Nanobody design against a Pseudomonas fimbrial protein

This site on a Pseudomonas fimbrial protein poses a mixed chemical problem. It consists mostly of loops, in which prolines and small nonpolar residues lie beside charged side chains and exposed backbone. A binder has to cover the nonpolar patches while giving new partners to any polar groups it removes from water.

Target sequence: MYIELDGIDGSKPTVPAQGRFSLTSASDADGVEIQLLRGDTSNPMPLQAEVRMKPVEIGITRLDFYARYYQSSPIVKPGSAEGALSFTVSYK

Starting nanobody (VHH): QVQLVESGGGLVQAGGSLRLSCAASGFTVSDATGYWYRQAPGKEREWVAAITRSGGRTRYADSVKGRFTISRDNAKNTVYLQMNSLKPEDTAVYYCNVLRLYDDYYSDNYWGQGTQVTVSA

Structure prediction before any mutation:
Amino acid sequence: MYIELDGIDGSKPTVPAQGRFSLTSASDADGVEIQLLRGDTSNPMPLQAEVRMKPVEIGITRLDFYARYYQSSPIVKPGSAEGALSFTVSYK
Amino acid sequence: QVQLVESGGGLVQAGGSLRLSCAASGFTVSDATGYWYRQAPGKEREWVAAITRSGGRTRYADSVKGRFTISRDNAKNTVYLQMNSLKPEDTAVYYCNVLRLYDDYYSDNYWGQGTQVTVSA
Repeated sequence: MYIELDGIDGSKPTVPAQGRFSLTSASDADGVEIQLLRGDTSNPMPLQAEVRMKPVEIGITRLDFYARYYQSSPIVKPGSAEGALSFTVSYK
Repeated sequence: QVQLVESGGGLVQAGGSLRLSCAASGFTVSDATGYWYRQAPGKEREWVAAITRSGGRTRYADSVKGRFTISRDNAKNTVYLQMNSLKPEDTAVYYCNVLRLYDDYYSDNYWGQGTQVTVSA
């Protein structure tokens, strides 16, 4: 099973190979990005890349992720800080 | 030794076209996701385009959609960026970035040295 992630709702990739993307356009904060991490290893979860997650199995499959804030500017404007990603699942 | 070498940059008038190449050696790009970034003087490096390892999906920054096309030729071990309808604001050093995923836990992330693109008014 493969997953590919991309930004939506104003969240845009900044360093997609490192799972980094901007906040949604509705967010008030500035100078902060979000980095998505794999829940099993805490390594970066790349965006816009086909990532092999788990074998195809019958029943429910759980995929765990973490997200952390990443300071992208020396000056941070506080406020709401939201990220939005879409994902595509494919079987190979 | 892994190496990415960008080429195809140069000086071009507004409205013109350039094709950038990113040739890989020391590894096979067919297992890798390709990215292009650019950095204008005094600005932060920005993402421009991405292509999946299968080549089935391409993505573009809003500023280049409809003008730029990312592609790959796995037989030549190369990722391309076709840039059409160039504008002065496209002036930047363009960097190739390749992400190789070879299992669930490890990736290699390679960068080229960059190639200069200058678009005159």

All structures and outcomes here come from computational prediction, not from measurement. Numbering is sequential along each chain rather than by an antibody scheme, and residues belong to the binder unless marked as the target's. Each variant is made from, and compared with, the reference: the best design so far, initially the starting nanobody.

Variant 1. Tyr35 to Phe, Ala50 to Ser and Asn97 to Tyr make predicted binding much weaker. In the reference, Tyr35 of CDR1 lies against target Pro16 and Ala17 and hydrogen-bonds to the backbone of target Leu47. Ala50 meets target Gln48, and Asn97 grazes target Ala17. The variant yields no reliable complex, so hydroxyl loss and crowding by the larger residue 97 are only possible explanations.

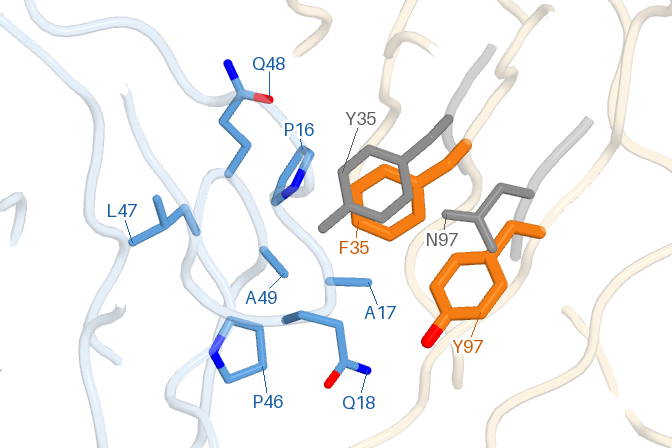
Tyr35 to Phe and Asn97 to Tyr near target Pro16, Ala17 and Leu47, with old side chains in gray, new ones in orange and target residues in blue. Only one of the repeated predictions is pictured each time, with dashes for its possible hydrogen bonds; the text goes by what most predictions agree on, which may be fewer bonds.

Variant 2. With Tyr35 to Phe, Arg53 to Tyr and Tyr105 to Asn, computed binding goes down sharply. The mutations remove the hydroxyl that bonds to target Leu47, the charge that pairs with target Glu50, and the ring that rests on target Thr41. The new contacts cannot be modelled with confidence. Phe35 is common to both setbacks, which makes it suspect without isolating it.

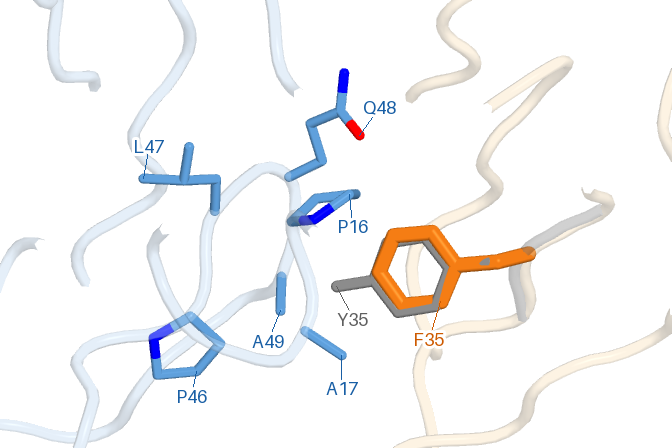
Tyr35 to Phe, with the variant laid onto the reference pose, near target Pro16, Ala17 and Leu47.

Variant 3. Arg59 to Lys and Leu99 to Phe greatly reduce predicted binding. Arg59 in CDR2 forms salt bridges with target Glu4 and Asp6, while Leu99 in CDR3 fits against target Ala17 and Pro46. Lysine may span the acids less well than arginine's broad guanidinium group, and phenylalanine may be too bulky, but there is no dependable structure to check.

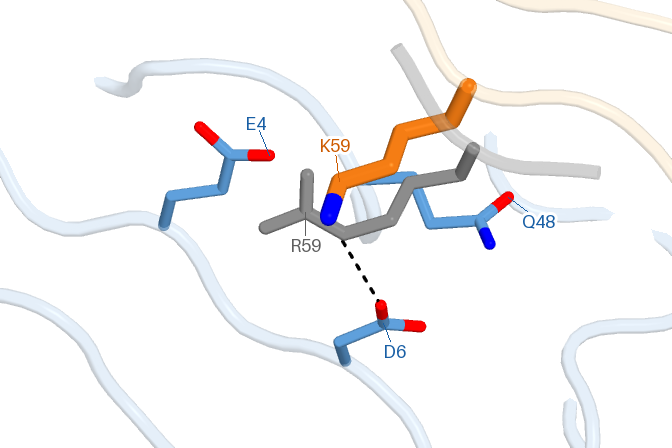
Arg59 to Lys beside target Glu4, Asp6 and Gln48.

Variant 4. Tyr35 to Val, Leu99 to Ala and Asn109 to Glu give far weaker predicted binding. No clear binding mode emerges. Shortening residues 35 and 99 probably uncovers the nonpolar patch of target Pro16, Ala17 and Pro46. Asn109, which only brushes target Ala17 and Gln18, has less contact to lose.

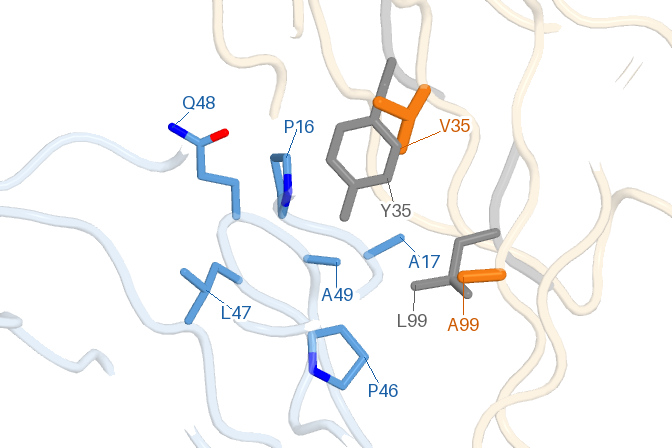
Tyr35 to Val and Leu99 to Ala near target Pro16, Ala17 and Pro46.

Variant 5. With Tyr35 to Trp and Leu101 to Phe, computed binding goes up. Trp35 still covers target Pro16 and Ala17, adds target Ala49, and hydrogen-bonds to target Gln48 in place of the Leu47 backbone. Phe101 keeps target Val51 but leaves Pro46. Thr52 loses its packing against target Glu50, and Arg53 its salt bridge there. A larger ring that still donates a hydrogen bond may outweigh these losses, though neither mutation is tested alone. This variant becomes the reference.

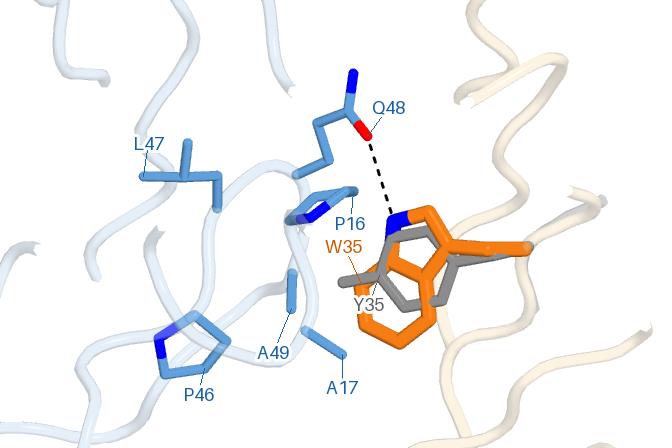
Tyr35 to Trp among target Pro16, Ala17, Gln48 and Ala49.

Variant 6. Arg53 to Tyr and Tyr106 to His leave predicted binding essentially unchanged. By now Arg53 only skims target Tyr2 and Glu50, so little appears to be at stake. Tyr53 and Thr52 both settle against target Glu50, and residue 106 has no lasting contact in either form. Neither mutation is kept.

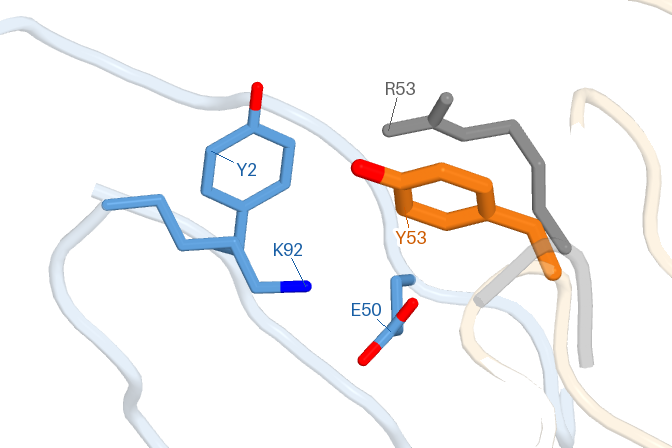
Arg53 to Tyr near target Tyr2, Glu50 and Lys92.

Variant 7. After Ser54 to Tyr and Arg57 to Pro, predicted binding is weaker. Ser54 hydrogen-bonds to target Glu50 through both backbone and side chain, whereas Tyr54 hardly reaches target Glu50 and Lys92. Pro57 gives up the salt bridge to target Glu4. These polar losses in CDR2 apparently cost more than Tyr105 gains from new packing against target Asp40.

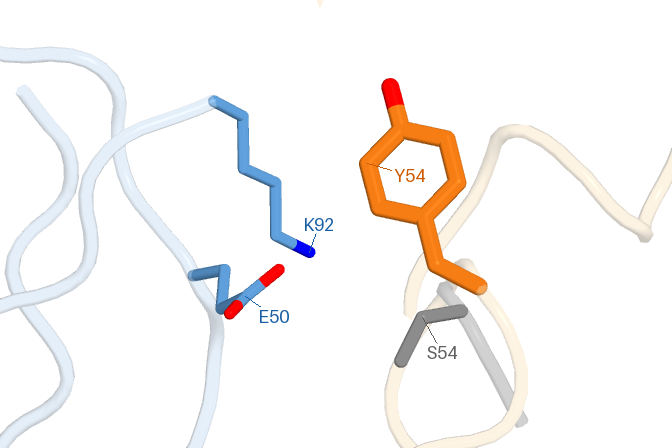
Ser54 to Tyr beside target Glu50 and Lys92.

Variant 8. Leu99 to Ile and Tyr106 to Asp send computed binding far down. In the reference, Leu99 contacts target Pro46 and Tyr106 has no stable partner; the variant cannot be placed reliably. Isoleucine branches closer to the backbone than leucine and may fit poorly, although aspartate could also disturb the CDR3 loop.

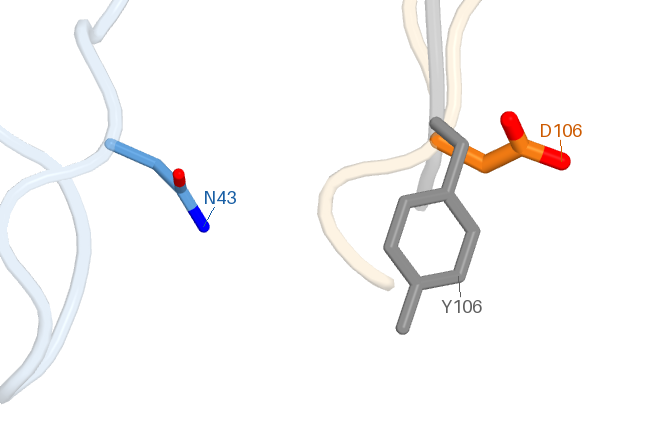
Tyr106 to Asp near target Asn43.

Variant 9. With Ala50 to Leu and Tyr106 to Phe, predicted binding is greatly reduced. The methyl group of Ala50 sits against target Gln48, which Trp47 and Arg59 also touch. Leucine may not fit this enclosed spot, though the modelled complex is too uncertain to show a clash.

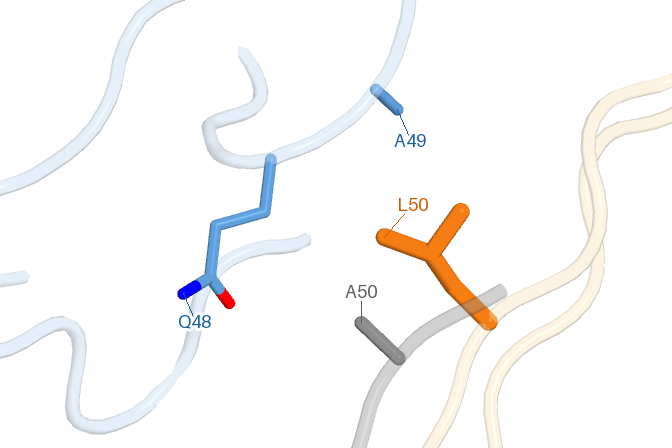
Ala50 to Leu beside target Gln48 and Ala49.

Variant 10. Ala50 to Phe and Tyr106 to Phe also make predicted binding much weaker. Again no trustworthy complex forms, as would be expected from crowding at target Gln48. Phe106 is shared with the previous variant and cannot be cleared, but position 50 is the likelier cause because it directly contacts the target.

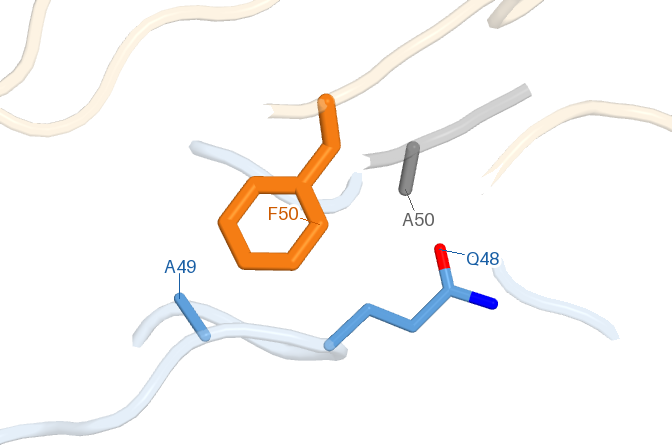
Ala50 to Phe beside target Gln48 and Ala49.

Variant 11. Asn97 to Leu and Asn109 to Gly bring computed binding down steeply. Both asparagines lightly touch target Ala17, and Asn109 also target Gln18; the variant's placement is unresolved. Such faint contacts do not explain the loss, which might instead reflect a change in CDR3 shape.

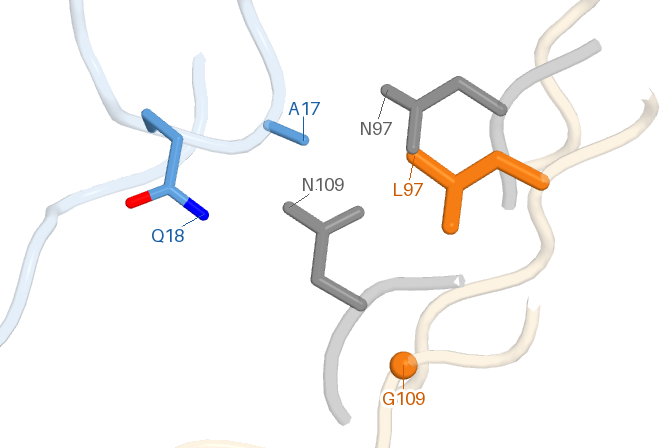
Asn97 to Leu and Asn109 to Gly near target Ala17 and Gln18.

Variant 12. After Ser54 to Leu, Gly55 to Glu and Ser107 to Tyr, predicted binding is stronger. Leu54 loses the serine hydroxyl but keeps the backbone hydrogen bond to target Glu50 and nestles against target Tyr2, Glu50 and Lys92. Positions 55 and 107 previously had no steady contacts. Now Glu55 pairs with target Lys92 and bonds through its backbone to target Glu50, while Tyr107 lies on target Pro46 and hydrogen-bonds to the backbone of target Pro44. Thr52 and the Arg53 backbone also gain hydrogen bonds to target Glu50, suggesting that CDR2 cradles this acid more fully. The gain could come from either loop, and all three mutations enter the reference.

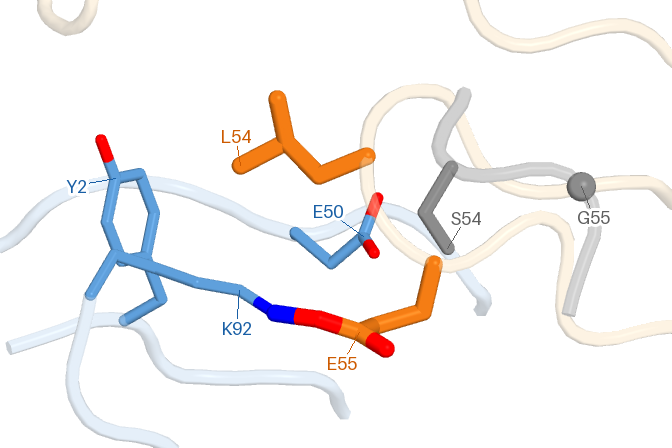
Ser54 to Leu and Gly55 to Glu near target Tyr2, Glu50 and Lys92.

Variant 13. Leu54 to Ser and Gly56 to Phe reduce predicted binding. Neither new residue holds a contact, and Thr52 and Arg53 lose their hydrogen bonds to target Glu50, which pairs with Arg57 instead. Serine bonded to this acid in earlier references, so the disruption may owe something to replacing Gly56, whose flexibility could help the loop turn.

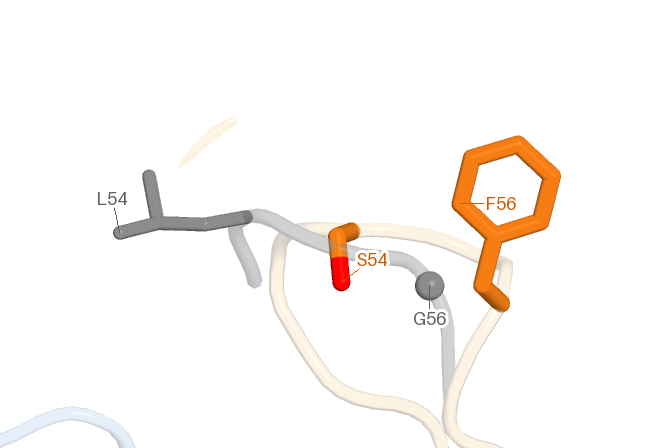
Leu54 to Ser and Gly56 to Phe, with the old binder laid onto the new pose and no target residue near enough to draw.

Variant 14. With Thr52 to Ile and Arg57 to Lys, computed binding goes down a long way. Ile52 touches target Gln48, Ala49 and Glu50 but lacks the hydroxyl that bonded to that glutamate. The backbone bonds from Arg53 and Glu55 to target Glu50 vanish too, as does Leu99's contact with target Ala17. Lys57 keeps the salt bridge to target Glu4 and adds one to Glu50. Extra packing and charge pairing seem a poor substitute for the hydrogen-bond network.

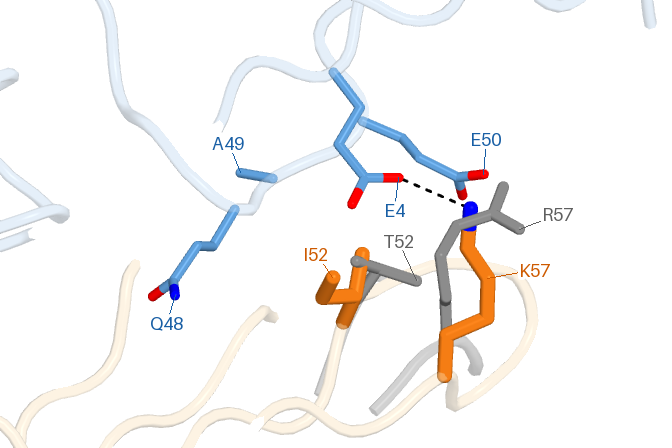
Thr52 to Ile and Arg57 to Lys near target Glu4, Gln48, Ala49 and Glu50.

Variant 15. Thr28 to Ala and Asn109 to Glu improve predicted binding. Residue 28 has no persistent contact before or after, and Glu109, like the asparagine, only grazes target Ala17 and Gln18. The contacts do not account for the gain. Both mutations are carried into the new reference.

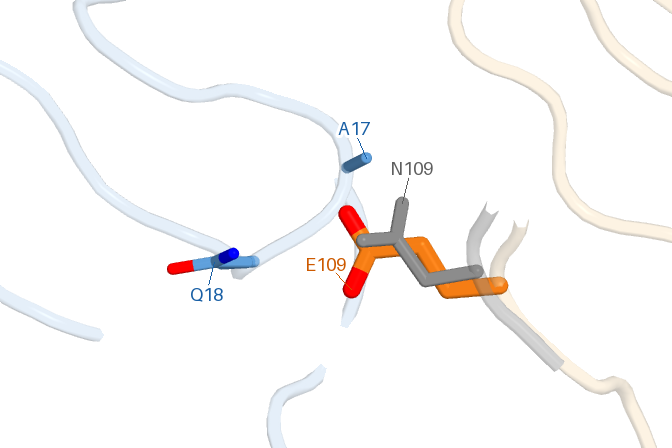
Asn109 to Glu near target Ala17 and Gln18.

Variant 16. Asn97 to Gly and Tyr106 to Leu make predicted binding weaker. Their marginal contacts, with target Ala17 and Lys54 respectively, disappear. Glu109 gains packing against target Ala17, but Leu99 loses it, Trp47 leaves target Pro16, and Asp104 loses its backbone bond to target Arg52. These scattered changes suggest that one or both replaced residues help position their neighbours.

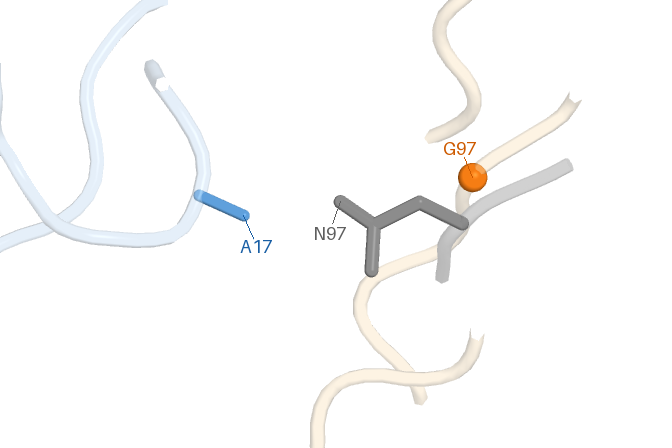
Asn97 to Gly beside target Ala17.

Variant 17. After Trp35 to Tyr, Glu55 to Leu and Tyr106 to Glu, predicted binding is about unchanged. Tyr35 covers target Pro16 and Ala17 and bonds to the target's Leu47 backbone instead of Gln48. Leu55 drops the salt bridge to target Lys92 but retains the backbone bond to target Glu50. Glu106 has no steady partner, and Tyr105 gains packing against target Arg38. Tolerance of an acid at 106 hints that Ile99 was the larger problem in variant 8. The reference is retained.

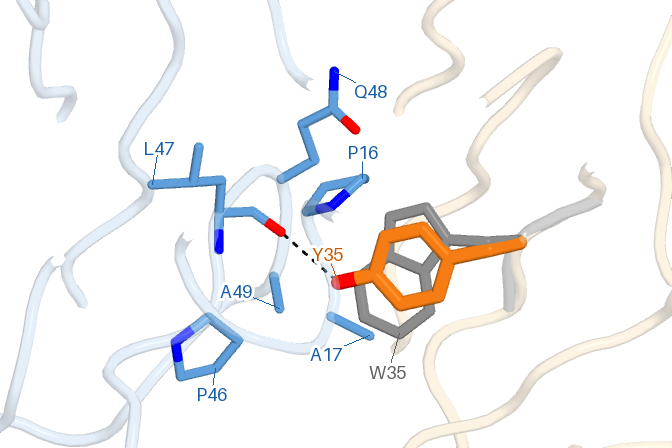
Trp35 to Tyr near target Pro16, Ala17, Leu47 and Gln48.

The best design overall is variant 15, with much stronger predicted binding than the start and a confidently modelled interface. It carries Thr28 to Ala, Tyr35 to Trp, Ser54 to Leu, Gly55 to Glu, Leu101 to Phe, Ser107 to Tyr and Asn109 to Glu.

Final sequence: QVQLVESGGGLVQAGGSLRLSCAASGFAVSDATGWWYRQAPGKEREWVAAITRLEGRTRYADSVKGRFTISRDNAKNTVYLQMNSLKPEDTAVYYCNVLRFYDDYYYDEYWGQGTQVTVSA

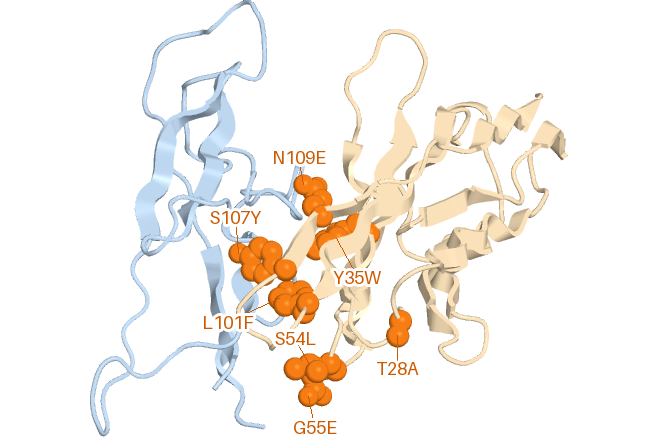
The whole final complex, with the target in pale blue, the binder in pale orange and side chains that differ from the start as orange spheres.

Because mutations always come in groups here, preferences at single positions are inferences. Over the target's proline and alanine patch, the predictions favor an aromatic hydrogen-bond donor at 35, either Trp or Tyr, flanked by Tyr37, Trp47 and Leu99. They favor a small Ala50 beside target Gln48. In CDR3, Tyr107 extends coverage of target Pro46, Phe101 covers target Val51, and Asp104 pairs with target Arg52.

On the charged side, the predictions favor Arg57 and Arg59 facing target Glu4 and Asp6, and a CDR2 loop that surrounds target Glu50 with the Thr52 hydroxyl and backbone hydrogen bonds. Leu54 adds nonpolar packing there, while the charge at 55 appears dispensable. They disfavor variants that remove the donor at 35 or 52, add bulk at 50 or 56, or replace Asn97 or Leu99, even with a similar side chain at 99.